Student: The target is a putative homing endonuclease from Candidatus Woesebacteria bacterium RBG_13_36_22, possibly just one domain of it.

Target sequence: MKIDRAKVYDKYGGHCAYCGVIITIKQMQVDHLWPLCLSYRLPEVNLNRSENLMPSCRKCNNHKHRMQLEMWRSELALQVTRLRKNTQFDRALRFGQVKITECRIVFYFESVIGV

Starting antibody Fv: VH: EVQLVQSGAEVKKPGASVKVSCKASGYTFTNNNVYWVRQAPGQGLEWIGEIHENLGNTNFNEKFKSRATLTVDTSTSTAYLELSSLRSEDTAVYYCARFVEYQYWGQGTLVTVSS VL: DIQMTQSPSSLSASVGDRVTITCKASQNVNTVVAWFQQKPGKAPKGLIRSTDTLLSGVPSRFSGSGSGTDFTLTISSLQPEDFATYYCQQRYNRLWTFGQGTKVEIK

Computed backbone of the complex, before any changes:
Amino acid sequence: MKIDRAKVYDKYGGHCAYCGVIITIKQMQVDHLWPLCLSYRLPEVNLNRSENLMPSCRKCNNHKHRMQLEMWRSELALQVTRLRKNTQFDRALRFGQVKITECRIVFYFESVIGV
Amino acid sequence: EVQLVQSGAEVKKPGASVKVSCKASGYTFTNNNVYWVRQAPGQGLEWIGEIHENLGNTNFNEKFKSRATLTVDTSTSTAYLELSSLRSEDTAVYYCARFVEYQYWGQGTLVTVSS
Amino acid sequence: DIQMTQSPSSLSASVGDRVTITCKASQNVNTVVAWFQQKPGKAPKGLIRSTDTLLSGVPSRFSGSGSGTDFTLTISSLQPEDFATYYCQQRYNRLWTFGQGTKVEIK
């Protein structure tokens, strides 16, 4: 089944499904919410169905790569912890140039209604 | 219940500026976009631009780029459209809307520009 | 700029009639076209995205078709609540544009 890029693009109105940044159809990457590499483990599931196809910006697509969504959410949640090991970042915290906000990672598609 | 509540009607002279507010009720700003559309009396709809609720990314109709400013105040869940150098042809009802499905529109703000 | 031209600009119809509204884009917009309904004094309401995908809560009597430059909104059996102005919108490029509108009136 061929992927209809225009329908994927319009799914979230030309926004990245994950971070919500505005993209063009040419900039869009089509991401599989369930990675295609799982297709032989799920033979009765068509992973190219529109429900599994997500419009993505390049940055989100590159970072998520082939990770399952919850694995990627966990990776994103660790970013600040990893940054605190960097001496320059720690110094910026100590001198009040940066403030840390603890929050749950919520993707754009999870916060919108009607898809 | 999700609502977008806009500021009241305005009467302005040519050359002035107007700032229309759009406050979210029943939800807080997240990874969504706020859209701005206007409608001159007896005429059709005209897209002005959009702004991301958290990231502040903007995209504008070229017609308005030099005169329009879109901002958000995440602490009050309020988006703003400011239009400068007003002309009589800017007389219109100005709407804000959420991106997905366009089901959530503000009630509209009439801006009248007359000498 | 991509222009969206609707026809007719207005039409008169009776309850139960089949109504067809067309929208022509000045450039290829693939299938990235939406349709909106607006009643007097009210904000617009989305009906269809991606040419033929009905939005949540929209009655099945509404349908859309087309691709490239020519698009159609069809109401299979007009109801009293369907008397309104209808707009198409292209969303293919980042300079989104609406058609000029088609007013559907009581005959």

Tutor: All structures and outcomes here are computed, and none has been tested experimentally.

Student: With each chain numbered sequentially, what do heavy Y35E, heavy N57F and light S50R do together?

Tutor: Predicted affinity falls. Before the edits, heavy Y35 lies against target H15, heavy N57 grazes V21 and I22, and light S50 hydrogen-bonds to D10. Arginine may be too bulky for the serine's place, but the variant cannot be placed reliably, and no edit can be blamed alone.

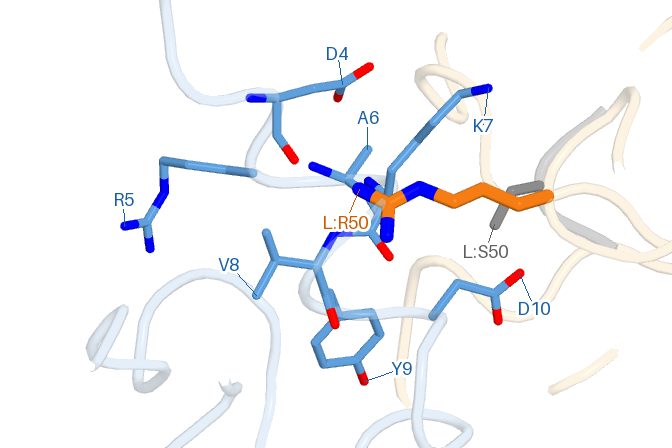
Light S50R overlaid on the earlier pose near target K7 and D10, with the old side chain gray, the new orange and target residues blue. Here and below, any dashes link polar atoms that lie close in one sampled model; the description keeps to bonds found in a majority of the models.

Student: What about light R49S, in the framework?

Tutor: It ranks worse. The arginine rests against target K11, a reach serine probably lacks, though the new pose is uncertain.

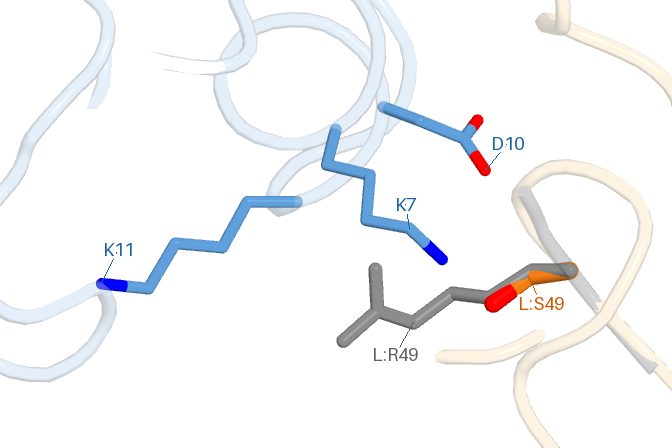
Light R49S near target K7, D10 and K11.

Student: And heavy L55N, in CDR-H2?

Tutor: The ranking hardly moves. Leucine only brushes target C19, so there may be little to lose, and the asparagine's contacts are unclear. We keep the starting design.

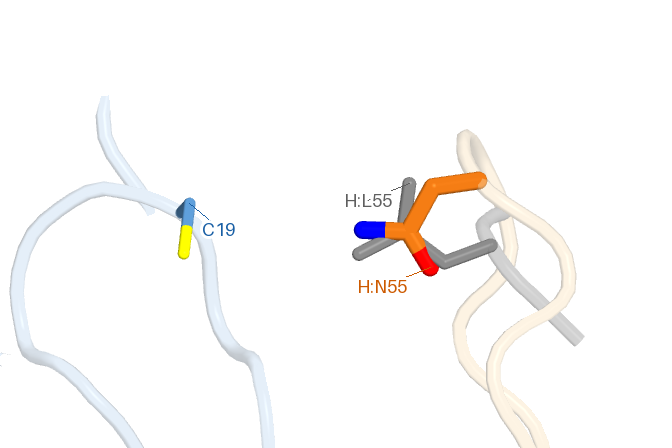
Heavy L55N beside target C19.

Student: How does light N30K fare in CDR-L1?

Tutor: Predicted affinity is about level, so it is not adopted. Asparagine sits against target A6, while lysine only skims it. Elsewhere, heavy N31 and N32 gain contact with target C19 and Y108, and light R94 loses I22, perhaps an even trade.

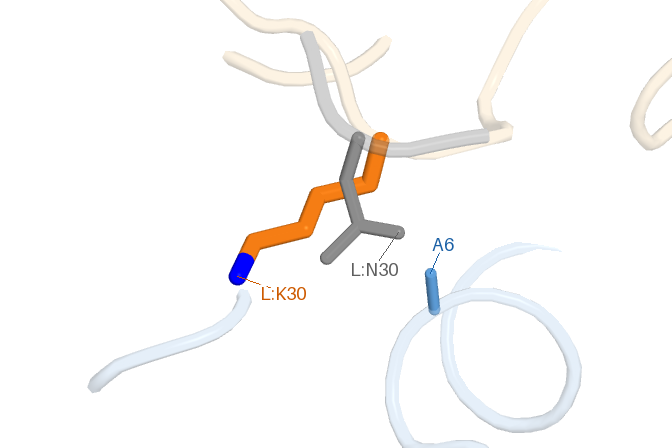
Light N30K beside target A6.

Student: What happens with heavy N54R, in CDR-H2?

Tutor: The modelled interaction gets stronger, making this the best design so far. Neither residue holds a steady target contact, so the benefit may be indirect. Nearby, heavy N33 gains a hydrogen bond to the target's G20 backbone, heavy N32 meets Y108, and heavy H52 meets V21.

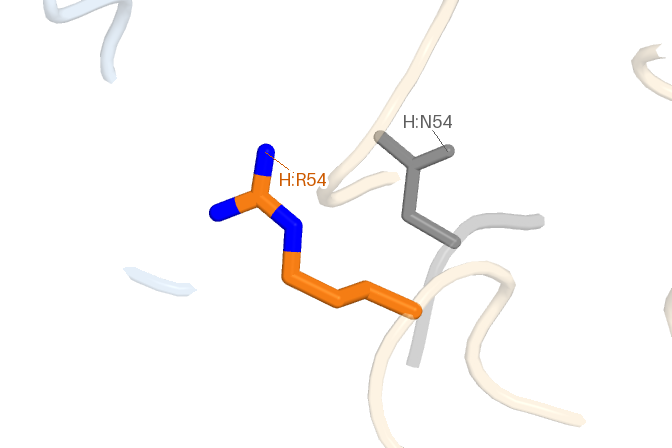
Heavy N54R, with no target residue close enough to draw.

Student: Building on that, what about light R49E?

Tutor: It is a much poorer predicted binder. The arginine's contact with target K11 gives way to an unreliable pose. Glutamate might seem suited to a lysine, but acidic D10 is also close. Since serine loses too, arginine's length and positive charge may both matter.

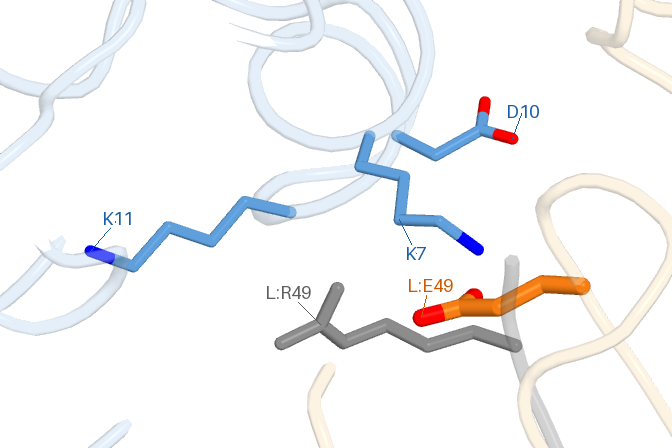
Light R49E near target K7, D10 and K11.

Student: Suppose one step combines heavy E101A, light S50N and light R91K.

Tutor: That ranks worse. Heavy E101, in CDR-H3, touches target Y12 and bonds to the G13 backbone, though it sits near the like-charged D10. Light S50 hydrogen-bonds to K7 and D10, and light R91 forms a salt bridge with D10. Disturbing that network may outweigh any relief of repulsion, but the new pose is doubtful and the edits are inseparable.

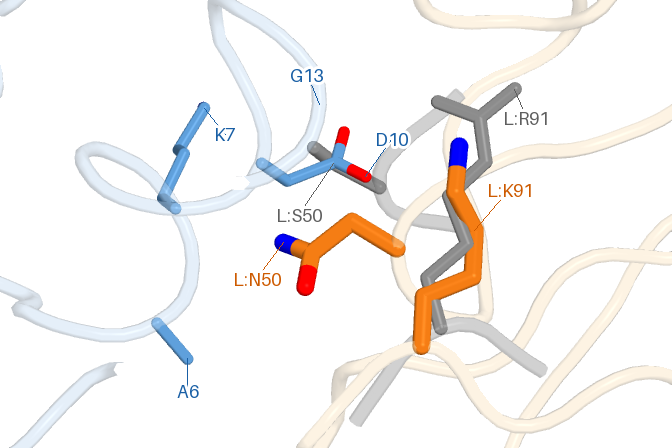
Light S50N and R91K near target K7, D10 and G13.

Student: What does heavy N33H do in CDR-H1?

Tutor: Predicted affinity rises, and we carry it forward. Asparagine touches target H15 and bonds to the G20 backbone. Histidine gives up that bond, keeps H15, and both rests against and hydrogen-bonds to Y108. A polar ring seems to suit these aromatic neighbours. Heavy R98 and light R94 also gain bonds to the target backbone, at S111 and G14 respectively.

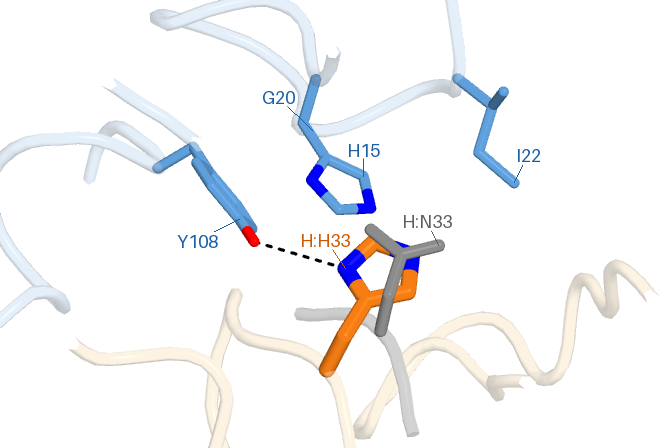
Heavy N33H among target H15, G20, I22 and Y108.

Student: And light T31Y, in CDR-L1?

Tutor: The modelled interaction gets far weaker. Threonine lightly touches target D4, A6 and K7. A large ring may not fit there, although without a trustworthy pose that remains a guess.

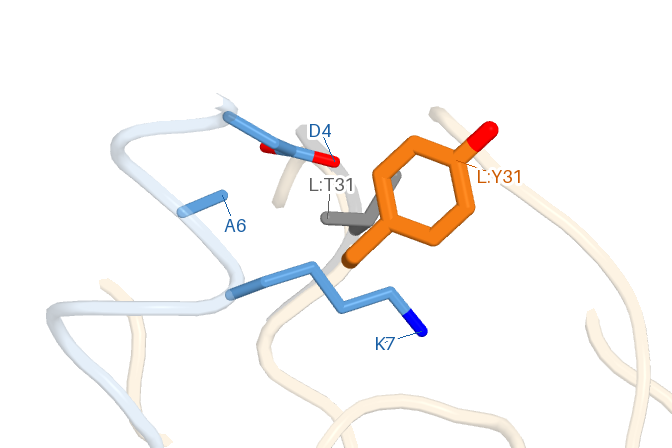
Light T31Y near target D4, A6 and K7.

Student: How about light R94K, in CDR-L3?

Tutor: It ranks far worse. Arginine hydrogen-bonds to target Y9 and the backbone of G13 and G14, while lying along I22. Lysine touches I22 and T24 but makes none of those bonds. The charge is unchanged, so arginine's broad guanidinium group, which can donate in several directions, is probably what counts.

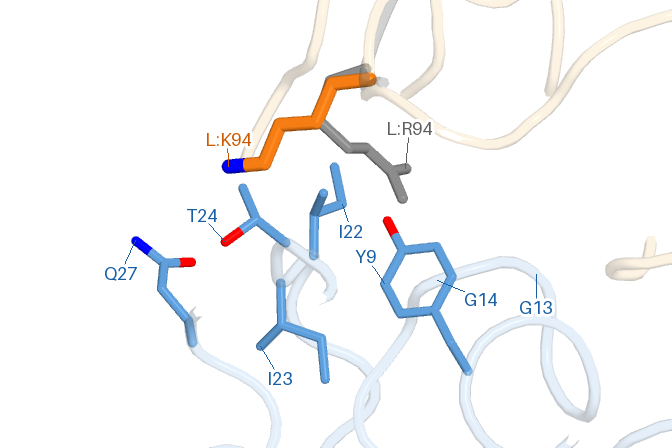
Light R94K near target Y9, G13, G14, I22 and T24.

Student: What comes of heavy H52F, in CDR-H2?

Tutor: It is a better predicted binder and becomes the best design so far. Histidine only grazes target C19 and G20, whereas phenylalanine settles against both and reaches Y108. Glycine leaves the backbone exposed, which plausibly suits a flat, nonpolar ring. Heavy H33 also gains a hydrogen bond to H15, and heavy R54 one to the C19 backbone, while heavy N31 loses its bond to the Y18 backbone.

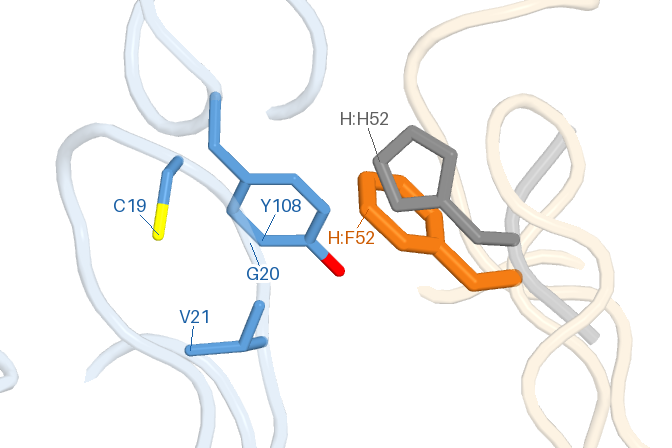
Heavy H52F against target C19, G20 and Y108.

Student: What if heavy N59L, light S50A and light D52S come together?

Tutor: Predicted affinity falls sharply. Beforehand, heavy N59 touches target I22, light S50 hydrogen-bonds to D10, and light D52 forms a salt bridge with K7. Removing the hydroxyl and the negative charge could loosen the hold on that helix, but the pose is unresolved and no edit is isolated.

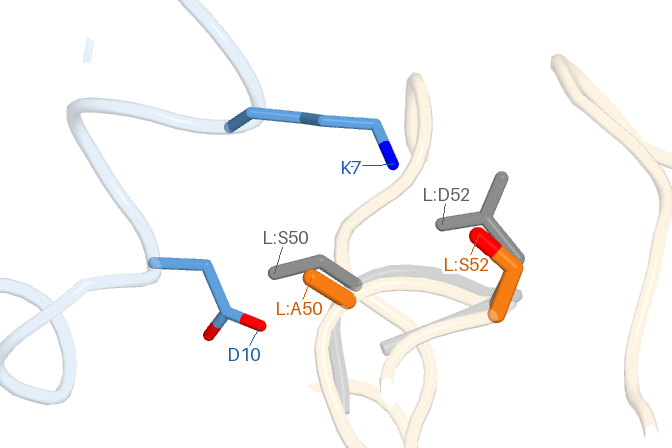
Light S50A and D52S overlaid on the earlier pose near target K7 and D10.

Student: And heavy R54I?

Tutor: This is a poorer predicted binder. Arginine by now bonds to the target's C19 backbone, which isoleucine's side chain cannot do. Isoleucine finds no lasting contact, and heavy F52 also loses C19. That bond is unlikely to be the whole story, since arginine helped before it appeared.

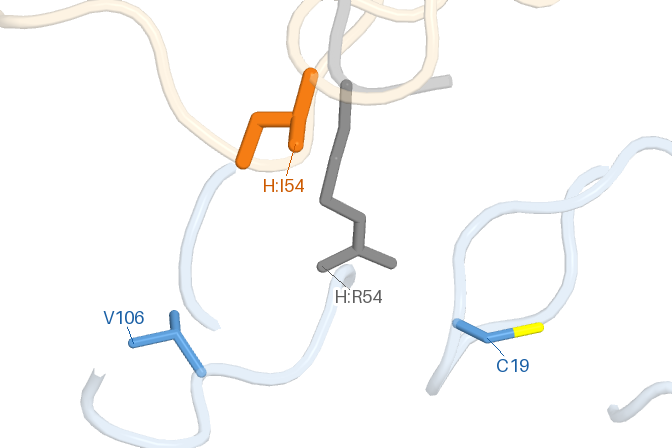
Heavy R54I near target C19 and V106.

Student: Where does heavy H33Y land?

Tutor: It ranks about the same, so histidine stays. Tyrosine trades the hydrogen bonds to target H15 and Y108 for one to the G20 backbone, and spreads across H15, G20, I22 and Y108. Wider contact apparently offsets the lost bonds.

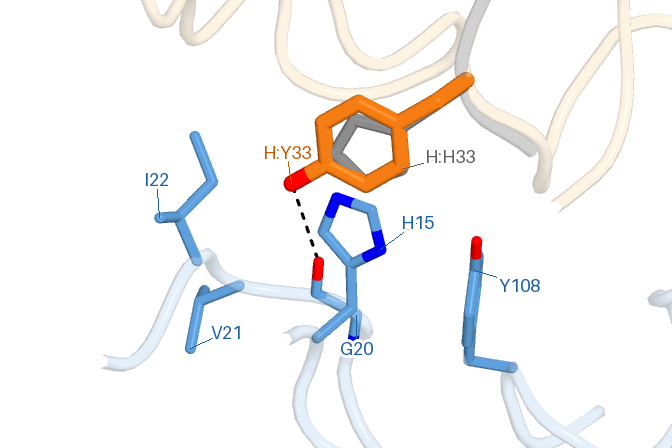
Heavy H33Y among target H15, G20, I22 and Y108.

Student: What about heavy N32H, in CDR-H1?

Tutor: The modelled interaction weakens. Asparagine skims target Y108, S111 and V112, while histidine sits more firmly against S111 and V112. The contacts don't explain the drop.

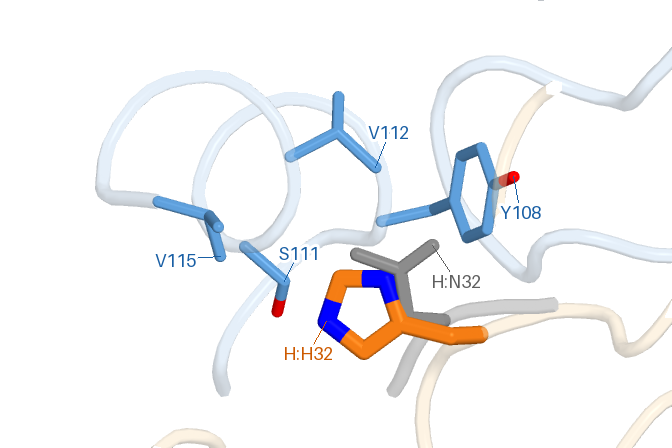
Heavy N32H near target Y108, S111 and V112.

Student: And next door, heavy N31T?

Tutor: Predicted affinity falls. Asparagine hydrogen-bonds to target S111 and the backbone of V106 and F107, and touches Y108. Threonine keeps only S111, bonding through its own backbone. Its short, branched side chain probably cannot match the amide's reach.

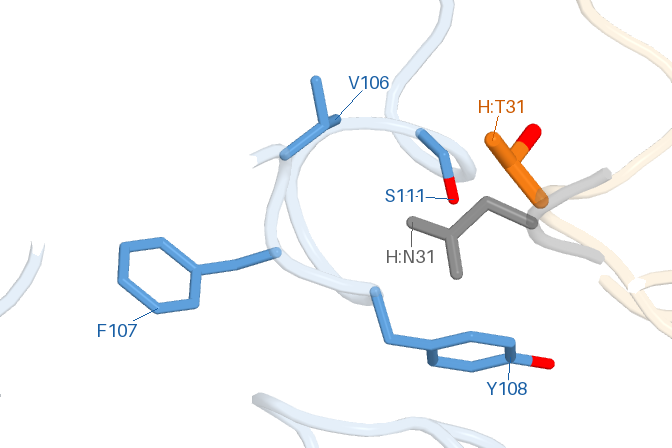
Heavy N31T near target V106, F107, Y108 and S111.

Student: How do heavy N32T, heavy E101P and light L95P fare together?

Tutor: They rank better and are kept. Heavy T32 rests against target S111 and V112, which asparagine only skimmed. Heavy P101 reaches V112, where glutamate by now had no steady contact. Light 95, in CDR-L3, has none as leucine or proline, though proline may stiffen the loop. Its neighbours light R94 and W96 gain target H15 and G13 respectively, while the bonds from light R94 to Y9 and heavy R54 to C19 disappear. No edit earns the credit alone, especially as histidine at heavy 32 made similar contacts and lost.

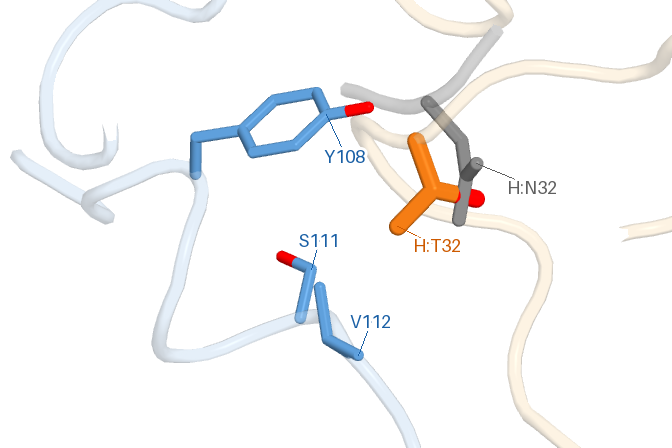
Heavy N32T near target Y108, S111 and V112.

Student: Which design is best overall?

Tutor: The one from that step, carrying heavy N32T, N33H, H52F, N54R and E101P with light L95P. It ranks far better than the start, and its predicted interface is moderately confident.

Final sequence: VH: EVQLVQSGAEVKKPGASVKVSCKASGYTFTNTHVYWVRQAPGQGLEWIGEIFERLGNTNFNEKFKSRATLTVDTSTSTAYLELSSLRSEDTAVYYCARFVPYQYWGQGTLVTVSS VL: DIQMTQSPSSLSASVGDRVTITCKASQNVNTVVAWFQQKPGKAPKGLIRSTDTLLSGVPSRFSGSGSGTDFTLTISSLQPEDFATYYCQQRYNRPWTFGQGTKVEIK

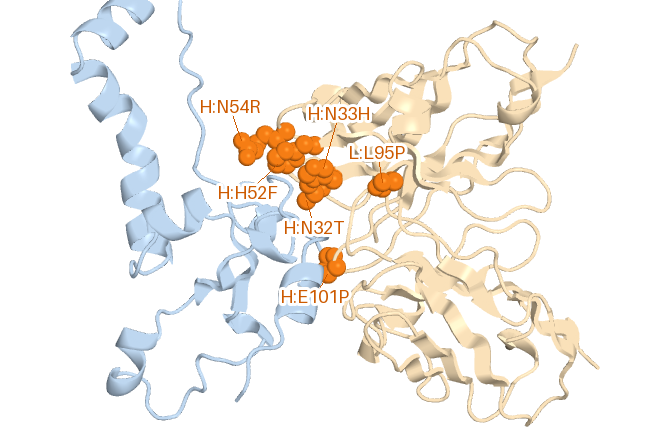
The whole final complex, with the target pale blue, the binder pale orange and side chains that differ from the start as orange spheres.

Student: So what does this target want from a binder?

Tutor: The predictions favor a polar, charge-matched light chain against the helix bearing target K7 and D10: small, hydrogen-bonding S50, acidic D52 for K7, and basic R91 for D10. Those light positions were only edited in groups, so their individual weight is uncertain. Single edits support arginine at light 49, and at light 94, where it bonds to the target loop from G13 to H15.

On the heavy chain, they favor rings around target H15, G20 and Y108: histidine or tyrosine at 33 and phenylalanine at 52. Asparagine suits heavy 31 beside target S111, and arginine suits heavy 54 despite its inconstant contact. Heavy T32 and P101 cover target V112, but are supported only together with light P95.

The predictions argue against serine or glutamate at light 49, a bulky tyrosine at light 31, lysine at light 94, and threonine, histidine or isoleucine at heavy 31, 32 or 54 respectively. Keeping a charge or adding contact is not enough by itself to preserve predicted affinity.